# A minibinder against a Lentisphaerota pyrophosphokinase

The target is 2-amino-4-hydroxy-6-hydroxymethyldihydropteridine pyrophosphokinase from a Lentisphaerota bacterium: MNEAGLSLGSNLGDRVEHLTAARRALAALSATRVVASSRIYETEPVGVSEEWREVTFYNAVVVVESGLSATDFSDAIHTIEDLLGRVRGAERNAPRAIDIDIIYFGSVVSEVESLYLPHPEWAGRRFVCAPLAELRPDLILPGQTESVAEVCKKLPLRPAVAIAATQW

The starting design is a 68-residue minibinder: SLSEKFFRLYHSASNAYDEVQEAYDELEEEGDEDADEEELEELKEEMEELNKIIEKIKKKYKEYGYSN

Backbone model:
Amino acid sequence: MNEAGLSLGSNLGDRVEHLTAARRALAALSATRVVASSRIYETEPVGVSEEWREVTFYNAVVVVESGLSATDFSDAIHTIEDLLGRVRGAERNAPRAIDIDIIYFGSVVSEVESLYLPHPEWAGRRFVCAPLAELRPDLILPGQTESVAEVCKKLPLRPAVAIAATQW
Amino acid sequence: SLSEKFFRLYHSASNAYDEVQEAYDELEEEGDEDADEEELEELKEEMEELNKIIEKIKKKYKEYGYSN
């Protein structure tokens, strides 16, 4: 059994519903259970013109325990993203309703192009670090000497990340 | 479990769809305007059929996966 942290993101349609569907799919994976979920966070918009209003990202972290191998787990995550977020037919490269990134899988370190663990950009992203710190403040991931909470505290305060929902 | 089997079926069917789409993209990218209009249409029809199958699999996955 390995603990894994997953960063969920959505900026299309009913964002809360997309995060909820992703968490439900994670819970349905073989040998896998959801252990904890963060609140939902929203990143403030930066530099957008008044003429162009984009729906902002909602982000959350889900922690699971899984008996899958790192490779099988990664394949399953990509399948969930595809199943829930892909629209086939008229448009190629249509934007997906859900993004799911593996932040970490146990203490596994991998730098191969198909499986990069821990996620190479996690420590620089407040929308990842803040919800992860909510659930695992004392966790120290490979490549760091500081806890998630300490990494998060050192990140720039802008763009701001704020709680969007406490229940989901 | 049935949920796990339909999840794996989705993965396989999605991969098959992607292979047909890749063939379509390769044929279209080569820019052979004269010979390939009929073949492009056949590949598009195959993608549409695979998509119908995929949608049925997704429905079954939801029925079994969400009731675990």
């Amino acid at each position: 059994m390995n603990e894994a942290g997953l960063s969920l993101g959505s900026n299309l349609g009913d964002r809360v519903e997309h995060l909820t569907a992703a968490r439900r799919a994670l819970a349905a994976l073989s040998a896998t259970r959801v252990v904890a979920s963060s609140r939902i966070y929203e990143t403030e918009p930066v530099g957008v013109s008044e003429e162009w209003r984009e729906v902002t990202f909602y982000n959350a972290v889900v922690v699971v325990e899984s008996g899958l191998s790192a490779t099988d787990f990664s394949d399953a995550i990509h399948t969930i993203e595809d199943l829930l977020g892909r629209v086939r037919g008229a448009e190629r490269n249509a934007p997906r309703a859900i993004d799911i990134d593996i932040i970490y899988f146990g203490s596994v370190v991998s730098e191969v192009e198909s499986l990069y663990l821990p996620h190479p950009e996690w420590a620089g992203r407040r929308f990842v670090c803040a919800p992860l710190a909510e659930l695992r403040p004392d966790l120290i991931l490979p490549g760091q000497t500081e806890s998630v909470a300490e990494v998060c505290k050192k990140l720039p305060l802008r763009p701001a990340v704020a709680i969007a929902a406490t229940q989901w | 479990s049935l949920s796990e089997k339909f999840f794996r079926l989705y993965h396989s069917a999605s991969n098959a769809y992607d292979e047909v789409q890749e063939a379509y993209d390769e044929l279209e990218e080569e820019g052979d305007e004269d010979a390939d209009e009929e073949e492009l249409e056949e590949l598009k029809e195959e993608m549409e059929e695979l998509n119908k199958i995929i949608e049925k699999i997704k429905k079954k996955y939801k029925e079994y996966g969400y009731s675990n």

The site spans two helical stretches of the target and the loops that follow them. Target L29, A76, I80 and L83 offer hydrophobic surface, while D82, R86 and R88 form a charged patch beside it and R24 lies on the other helix. The binder meets this surface with two helices. All structures and changes in binding described here are computed predictions, unconfirmed by measurement.

## D to E at position 18, Q to M at position 21

Binder D18 forms a salt bridge with target R86, close to the like charge of target D82. Binder Q21 grazes target R86 and R92. When both substitutions enter the starting design, predicted binding is greatly weakened. No reliable pose emerges. The longer glutamate may misplace the charge, but the methionine could also be responsible.

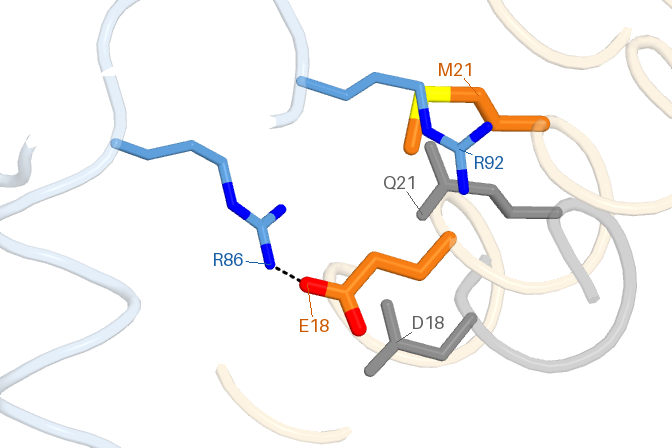
D to E at position 18 and Q to M at position 21 near target R86 and R92, with old side chains gray, new ones orange and target residues blue. Only one of the repeated predictions is pictured each time, with dashes for its possible hydrogen bonds; the description keeps to bonds found in a majority of the models.

## H to Q at position 11, S to K at position 14

Binder H11 brushes target T79, and binder S14 hydrogen-bonds to target R88. Next to the running best, still the starting design, this variant is predicted to bind far worse. It cannot be placed with confidence. Repulsion between the lysine and the target's arginines is plausible, though untested on its own.

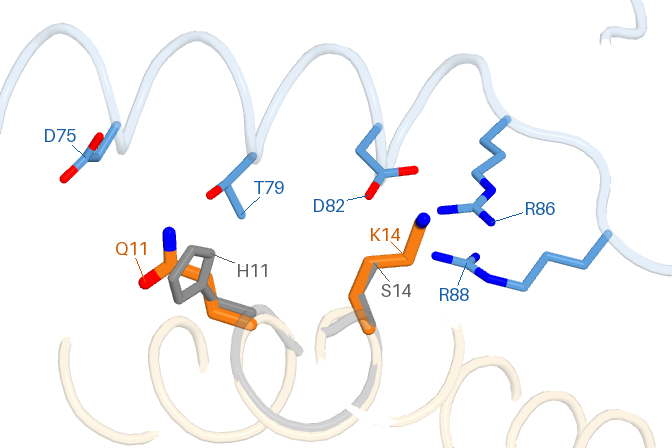
H to Q at position 11 and S to K at position 14, overlaid on the earlier pose near target T79, D82 and R88.

## Y to F at position 10, D to P at position 18

Binder Y10 rests against target T79, D82 and L83, hydrogen-bonding to D82, R88 and nearby backbone. Binder D18 pairs with target R86. The variant is a much worse predicted binder than the running best, and its pose is uncertain. Phenylalanine lacks the hydroxyl, while proline removes a charge and tends to break helices, so either could explain the loss.

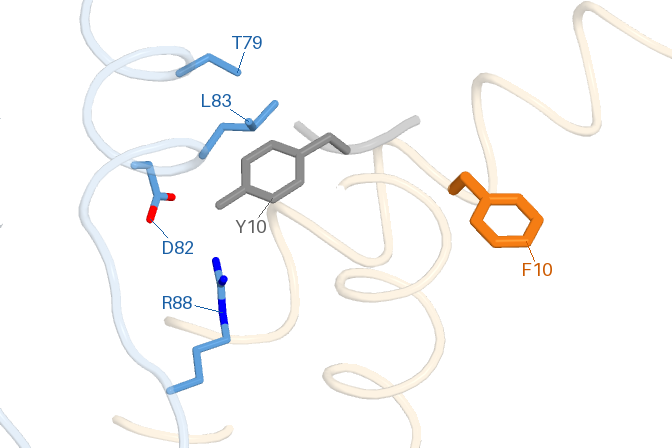
Y to F at position 10, overlaid on the earlier pose near target T79, D82, L83 and R88.

## E to G at position 33, Y to F at position 66

Binder E33 sits in a loop with no lasting target contact, and binder Y66, on the second helix, leans on target R24. The predicted outcome against the running best is a gain, and both substitutions are carried forward. G33 makes no stable contact, while F66 covers target A21 and A25 as well as R24. A less polar ring probably suits these alanines, although the loop change may contribute.

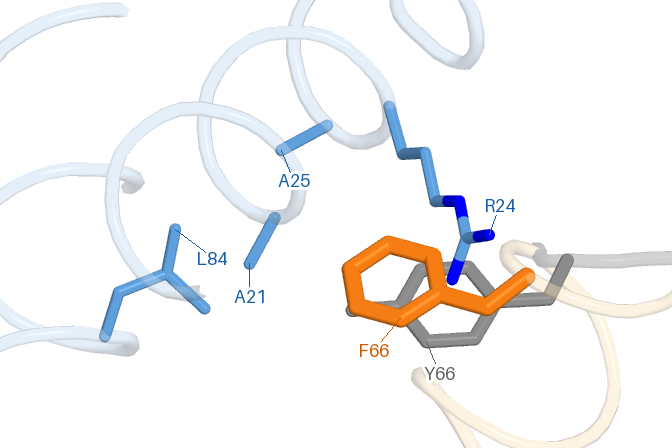
Y to F at position 66 with target A21, R24, A25 and L84.

## F to T at position 7, S to W at position 14

Binder F7 nestles among target L29, A76, T79 and I80, and binder S14 now hydrogen-bonds to target D82 and R88. When these substitutions enter the running best, predicted binding is sharply weakened. No dependable pose remains. Threonine likely underfills the hydrophobic patch, and tryptophan may crowd the charged one.

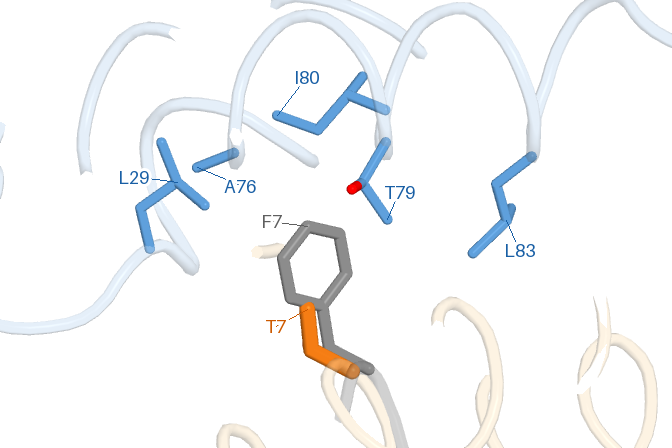
F to T at position 7, overlaid on the earlier pose near target L29, A76, T79 and I80.

## D to Y at position 18, F to Y at position 66

Binder D18 is salt-bridged to target R86, and binder F66 lies over target A21, R24 and A25. Next to the running best, this variant is expected to bind far worse. Its placement is unresolved. Since the starting design docks with Y66, suspicion falls more on exchanging the aspartate for a bulky, uncharged ring.

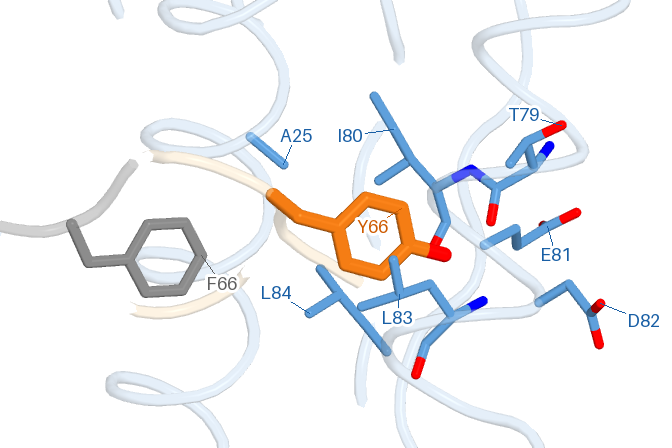
F to Y at position 66, overlaid on the earlier pose with target A25, L83 and L84.

## Q to E at position 21, G to I at position 65

Neither binder Q21 nor binder G65 holds a consistent contact with the target. The variant is a better predicted binder than the running best, and both substitutions are kept. E21 still makes no stable contact, but I65 settles against target A21, R24 and A25, and its backbone hydrogen-bonds to R24.

The pose shifts too. Binder S3 gains a hydrogen bond to the backbone of target A28, binder F7 reaches target L83, and binder H11 hydrogen-bonds to target T79. Binder E4 leaves target S30, and binder Y10 loses its packing against target T79 and its bond to the D82 backbone. Added hydrophobic burial at position 65 is the likeliest reason for the gain, though E21 may help near this arginine-rich surface.

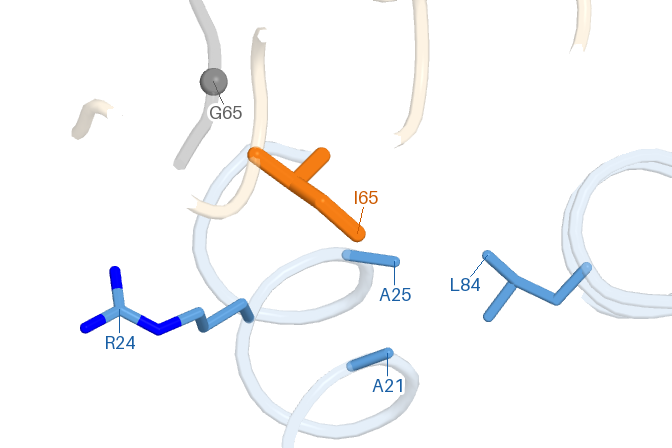
G to I at position 65 with target A21, R24, A25 and L84.

## F to A at position 7, Y to V at position 61

Binder F7 touches target L29, A76, T79, I80 and L83, while binder Y61 covers target A25, L83 and L84. Against the running best, the predicted outcome is a large loss. No trustworthy pose is found. Removing both rings probably leaves much of the hydrophobic surface unfilled.

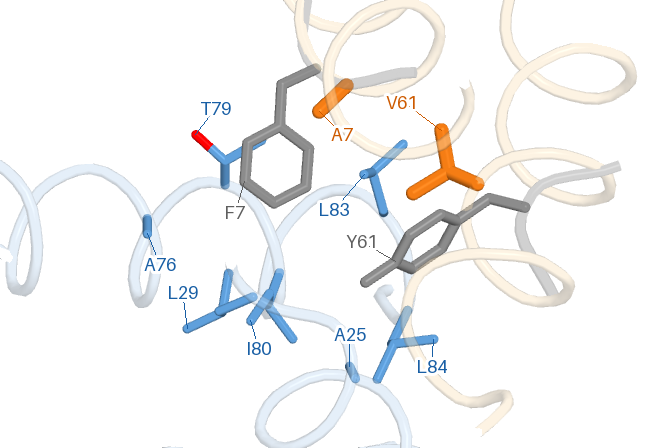
F to A at position 7 and Y to V at position 61, overlaid on the earlier pose near target A25, L29, I80 and L83.

## F to Y at position 7, Y to I at position 17

Binder F7 occupies the patch around target A76 and I80, and binder Y17 lies against target R88. When these substitutions enter the running best, predicted binding is weakened. I17 still meets R88, but Y7 retains only target L29, T79 and L83. Its hydroxyl may be unwelcome beside A76 and I80, though the smaller residue at 17 could share the cost.

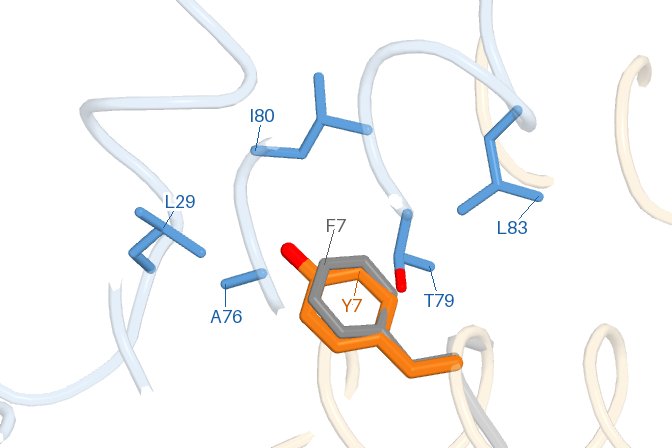
F to Y at position 7 with target L29, A76, T79, I80 and L83.

## F to Y at position 7, Y to L at position 10

Binder F7 sits in its hydrophobic patch, and binder Y10 rests on target D82 and L83. Next to the running best, this variant is predicted to bind far worse. Y7 again loses A76 and I80. L10 keeps the tyrosine's partners, but binder H11, S14 and Y64 lose contacts with target T79, R88 and A28, respectively. The steeper fall than in the previous variant suggests that Y10 helps seat the first helix.

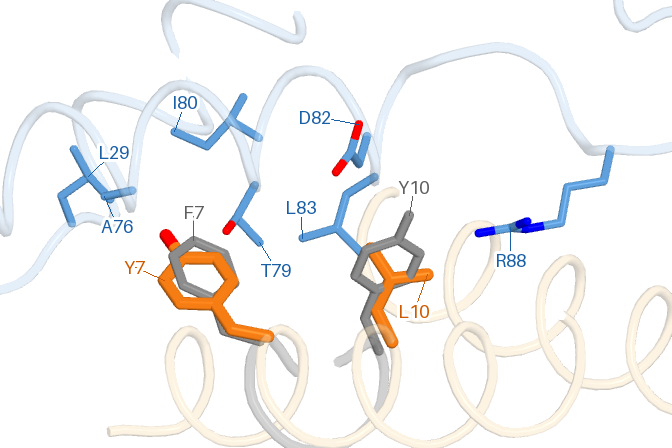
F to Y at position 7 and Y to L at position 10 with target A76, I80, D82 and L83.

## K to L at position 58, K to V at position 62

Binder K58 lies along target L83 and hydrogen-bonds to the backbone of target R86, while binder K62 touches target L84. The variant is a far worse predicted binder than the running best. L58 only skims L83, and V62 has no lasting contact. The pose moves, separating binder Y10, Y17 and E55 from target D82, R88 and V87, respectively. Lysine probably suits this helix end because it combines a long nonpolar stem with an amine that can reach backbone carbonyls.

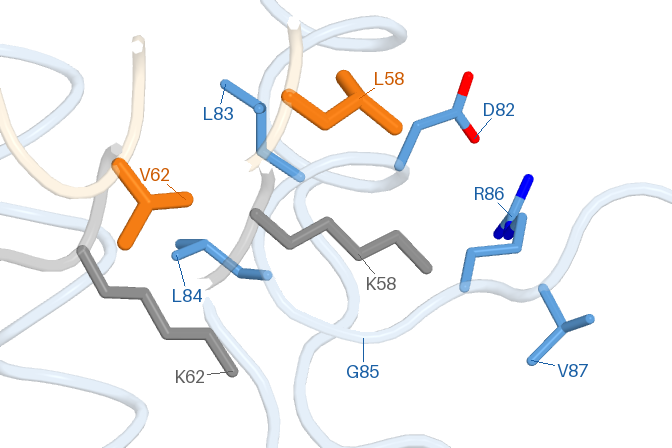
K to L at position 58 and K to V at position 62 with target L83, L84 and R86.

## S to T at position 14, F to S at position 66

Binder S14 hydrogen-bonds to target R88, and binder F66 now lies over target T20, A21 and R24. Compared with the running best, the predicted outcome is a wash, and neither substitution is kept. T14 only grazes R88. The backbone of S66 bonds to R24, while that of binder I65 no longer does. The ring at 66 may be dispensable once I65 covers the alanines.

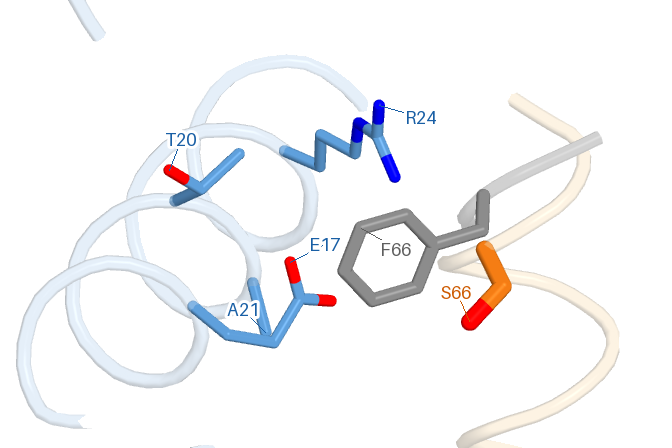
F to S at position 66 with target E17, T20, A21 and R24.

## Y to H at position 10, N to S at position 68

Binder Y10 contacts target D82 and L83, and binder N68, at the chain's end, brushes target R24. When these substitutions enter the running best, predicted binding is weakened. H10 keeps the same partners, and S68 has no stable contact. The contacts explain little, although a smaller, more polar ring may cover L83 less well.

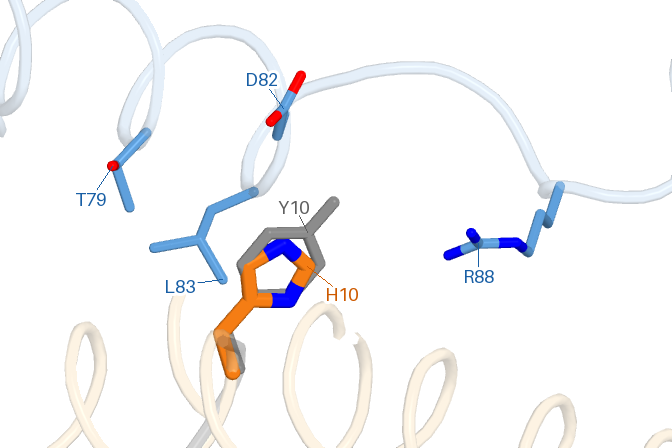
Y to H at position 10 with target T79, D82, L83 and R88.

## Y to V at position 10, I to A at position 65

Binder Y10 rests on target D82 and L83. Binder I65 covers target A21, R24 and A25, with a backbone bond to R24. Next to the running best, this variant is expected to bind much worse. The model gives no clear pose. Both side chains shrink, but earlier designs dock with glycine at 65, which hints that valine at 10 does more of the damage.

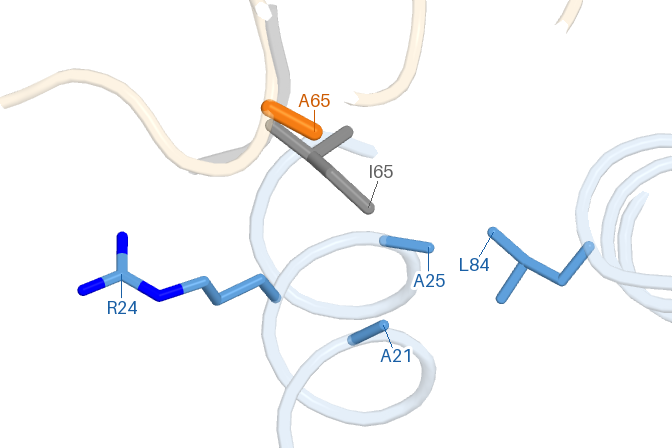
I to A at position 65, overlaid on the earlier pose near target A21, R24, A25 and L84.

## S to T at position 3, L to I at position 50

Binder S3 hydrogen-bonds to the backbone of target A28, and binder L50 has no regular target contact. The variant is about as good a predicted binder as the running best, which stays in place. T3 keeps the bond and I50 remains out of contact, although binder Y64 leaves A28. Either small hydroxyl side chain seems adequate at position 3.

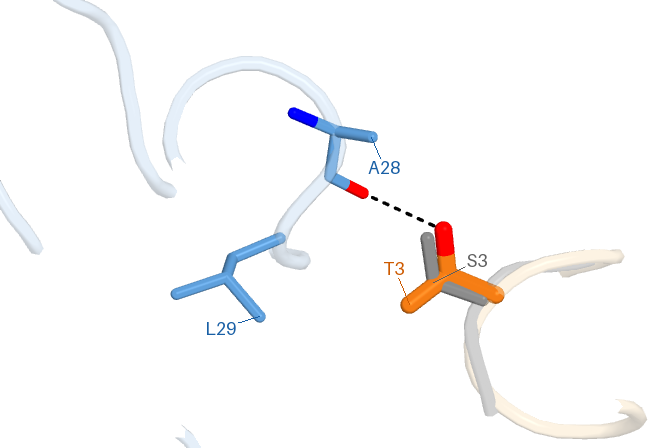
S to T at position 3 with target A28 and L29.

## Y to F at position 61, N to D at position 68

Binder Y61 covers target A25, L83 and L84, and binder N68 lightly touches target R24. Against the running best, the predicted outcome is a wash, so neither substitution is adopted. F61 keeps the same partners, suggesting that the ring matters more than the hydroxyl. D68 forms a salt bridge with R24, perhaps worth little at an exposed chain end.

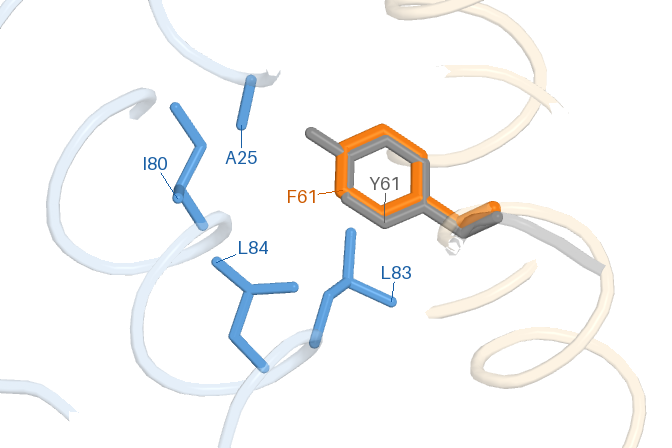
Y to F at position 61 with target A25, I80, L83 and L84.

## F to W at position 7, D to E at position 18

Binder F7 spans target L29, A76, T79, I80 and L83, and binder D18 now pairs with target R88. When these substitutions enter the running best, predicted binding is greatly weakened. W7 loses L83, and E18 holds no stable contact. Binder S3 and Y64 leave target A28, and binder Y17 leaves R88. A new bond from the backbone of binder F66 to target R24 does not compensate. Both replacements may be too large for the existing fit.

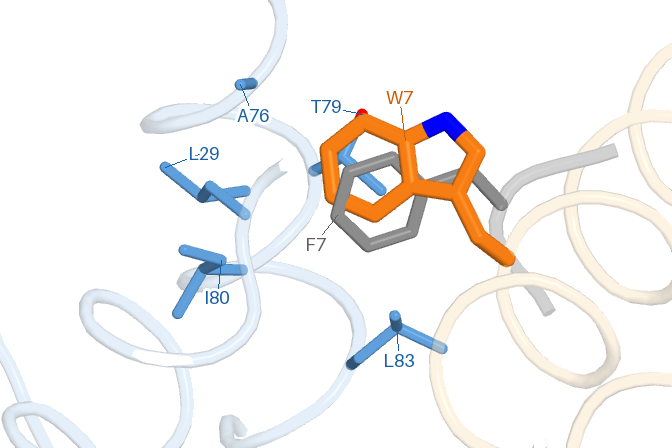
F to W at position 7 with target L29, A76, T79, I80 and L83.

## S to E at position 14, N to D at position 51

Binder S14 hydrogen-bonds to target R88, and binder N51 skims target V87 and R88. Next to the running best, this variant is predicted to bind about equally well, and it is not carried forward. E14 and D51 both form salt bridges with target R92, and D51 also touches target A90. The new pairs may merely offset the lost R88 bond and the cost of desolvating charges.

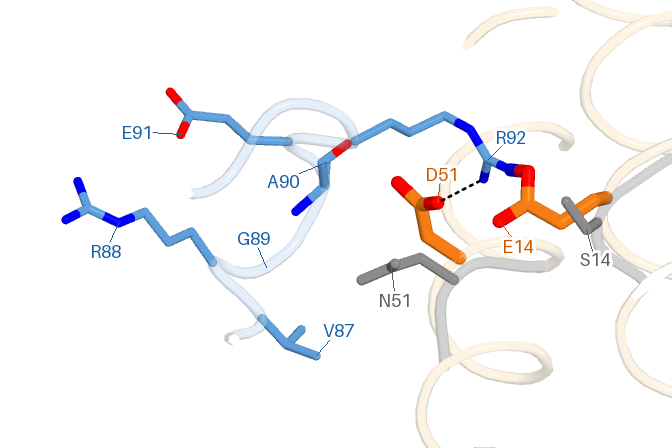
S to E at position 14 and N to D at position 51 with target R88, A90 and R92.

## The resulting design

The best design overall carries Q to E at position 21, E to G at position 33, G to I at position 65 and Y to F at position 66. It is predicted to bind better than the starting design, with a confidently modelled interface.

Its sequence is: SLSEKFFRLYHSASNAYDEVEEAYDELEEEGDGDADEEELEELKEEMEELNKIIEKIKKKYKEYIFSN

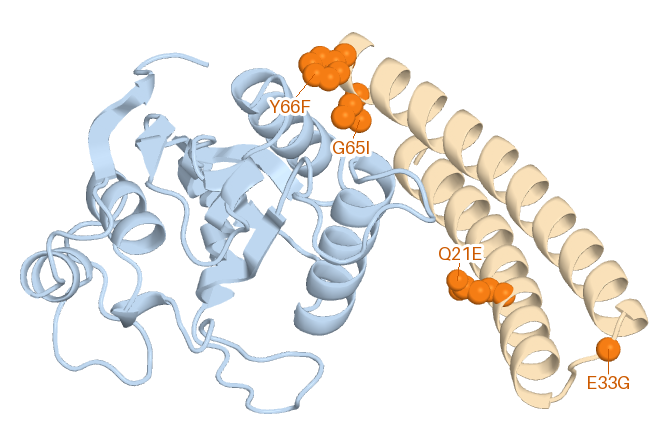
The whole final complex, with the target pale blue, the binder pale orange and side chains that differ from the start as orange spheres.

## What this target wants

Because the substitutions come in pairs, preferences at single positions are inferences. The predictions favor phenylalanine at binder position 7, against target L29, A76, T79, I80 and L83, and tyrosine at 10, over target D82 and L83. Every variant replacing either fares worse. On the second helix they favor an aromatic ring at 61 and a branched hydrophobic residue at 65, beside target A21 and A25. Phenylalanine at 66 accompanies a predicted gain but appears optional alongside I65.

Around this core, the predictions favor aspartate at binder position 18 near the target's arginines, lysines at 58 and 62, and a small hydroxyl side chain at 3. Binder position 14 accepts serine, threonine or glutamate in the combinations tried.

They argue against resizing the ring at 7 or adding a hydroxyl to it, placing lysine or tryptophan at 14, and trading both lysines for shorter hydrophobic residues. Extra salt bridges to target R24 or R92 bring no clear predicted benefit.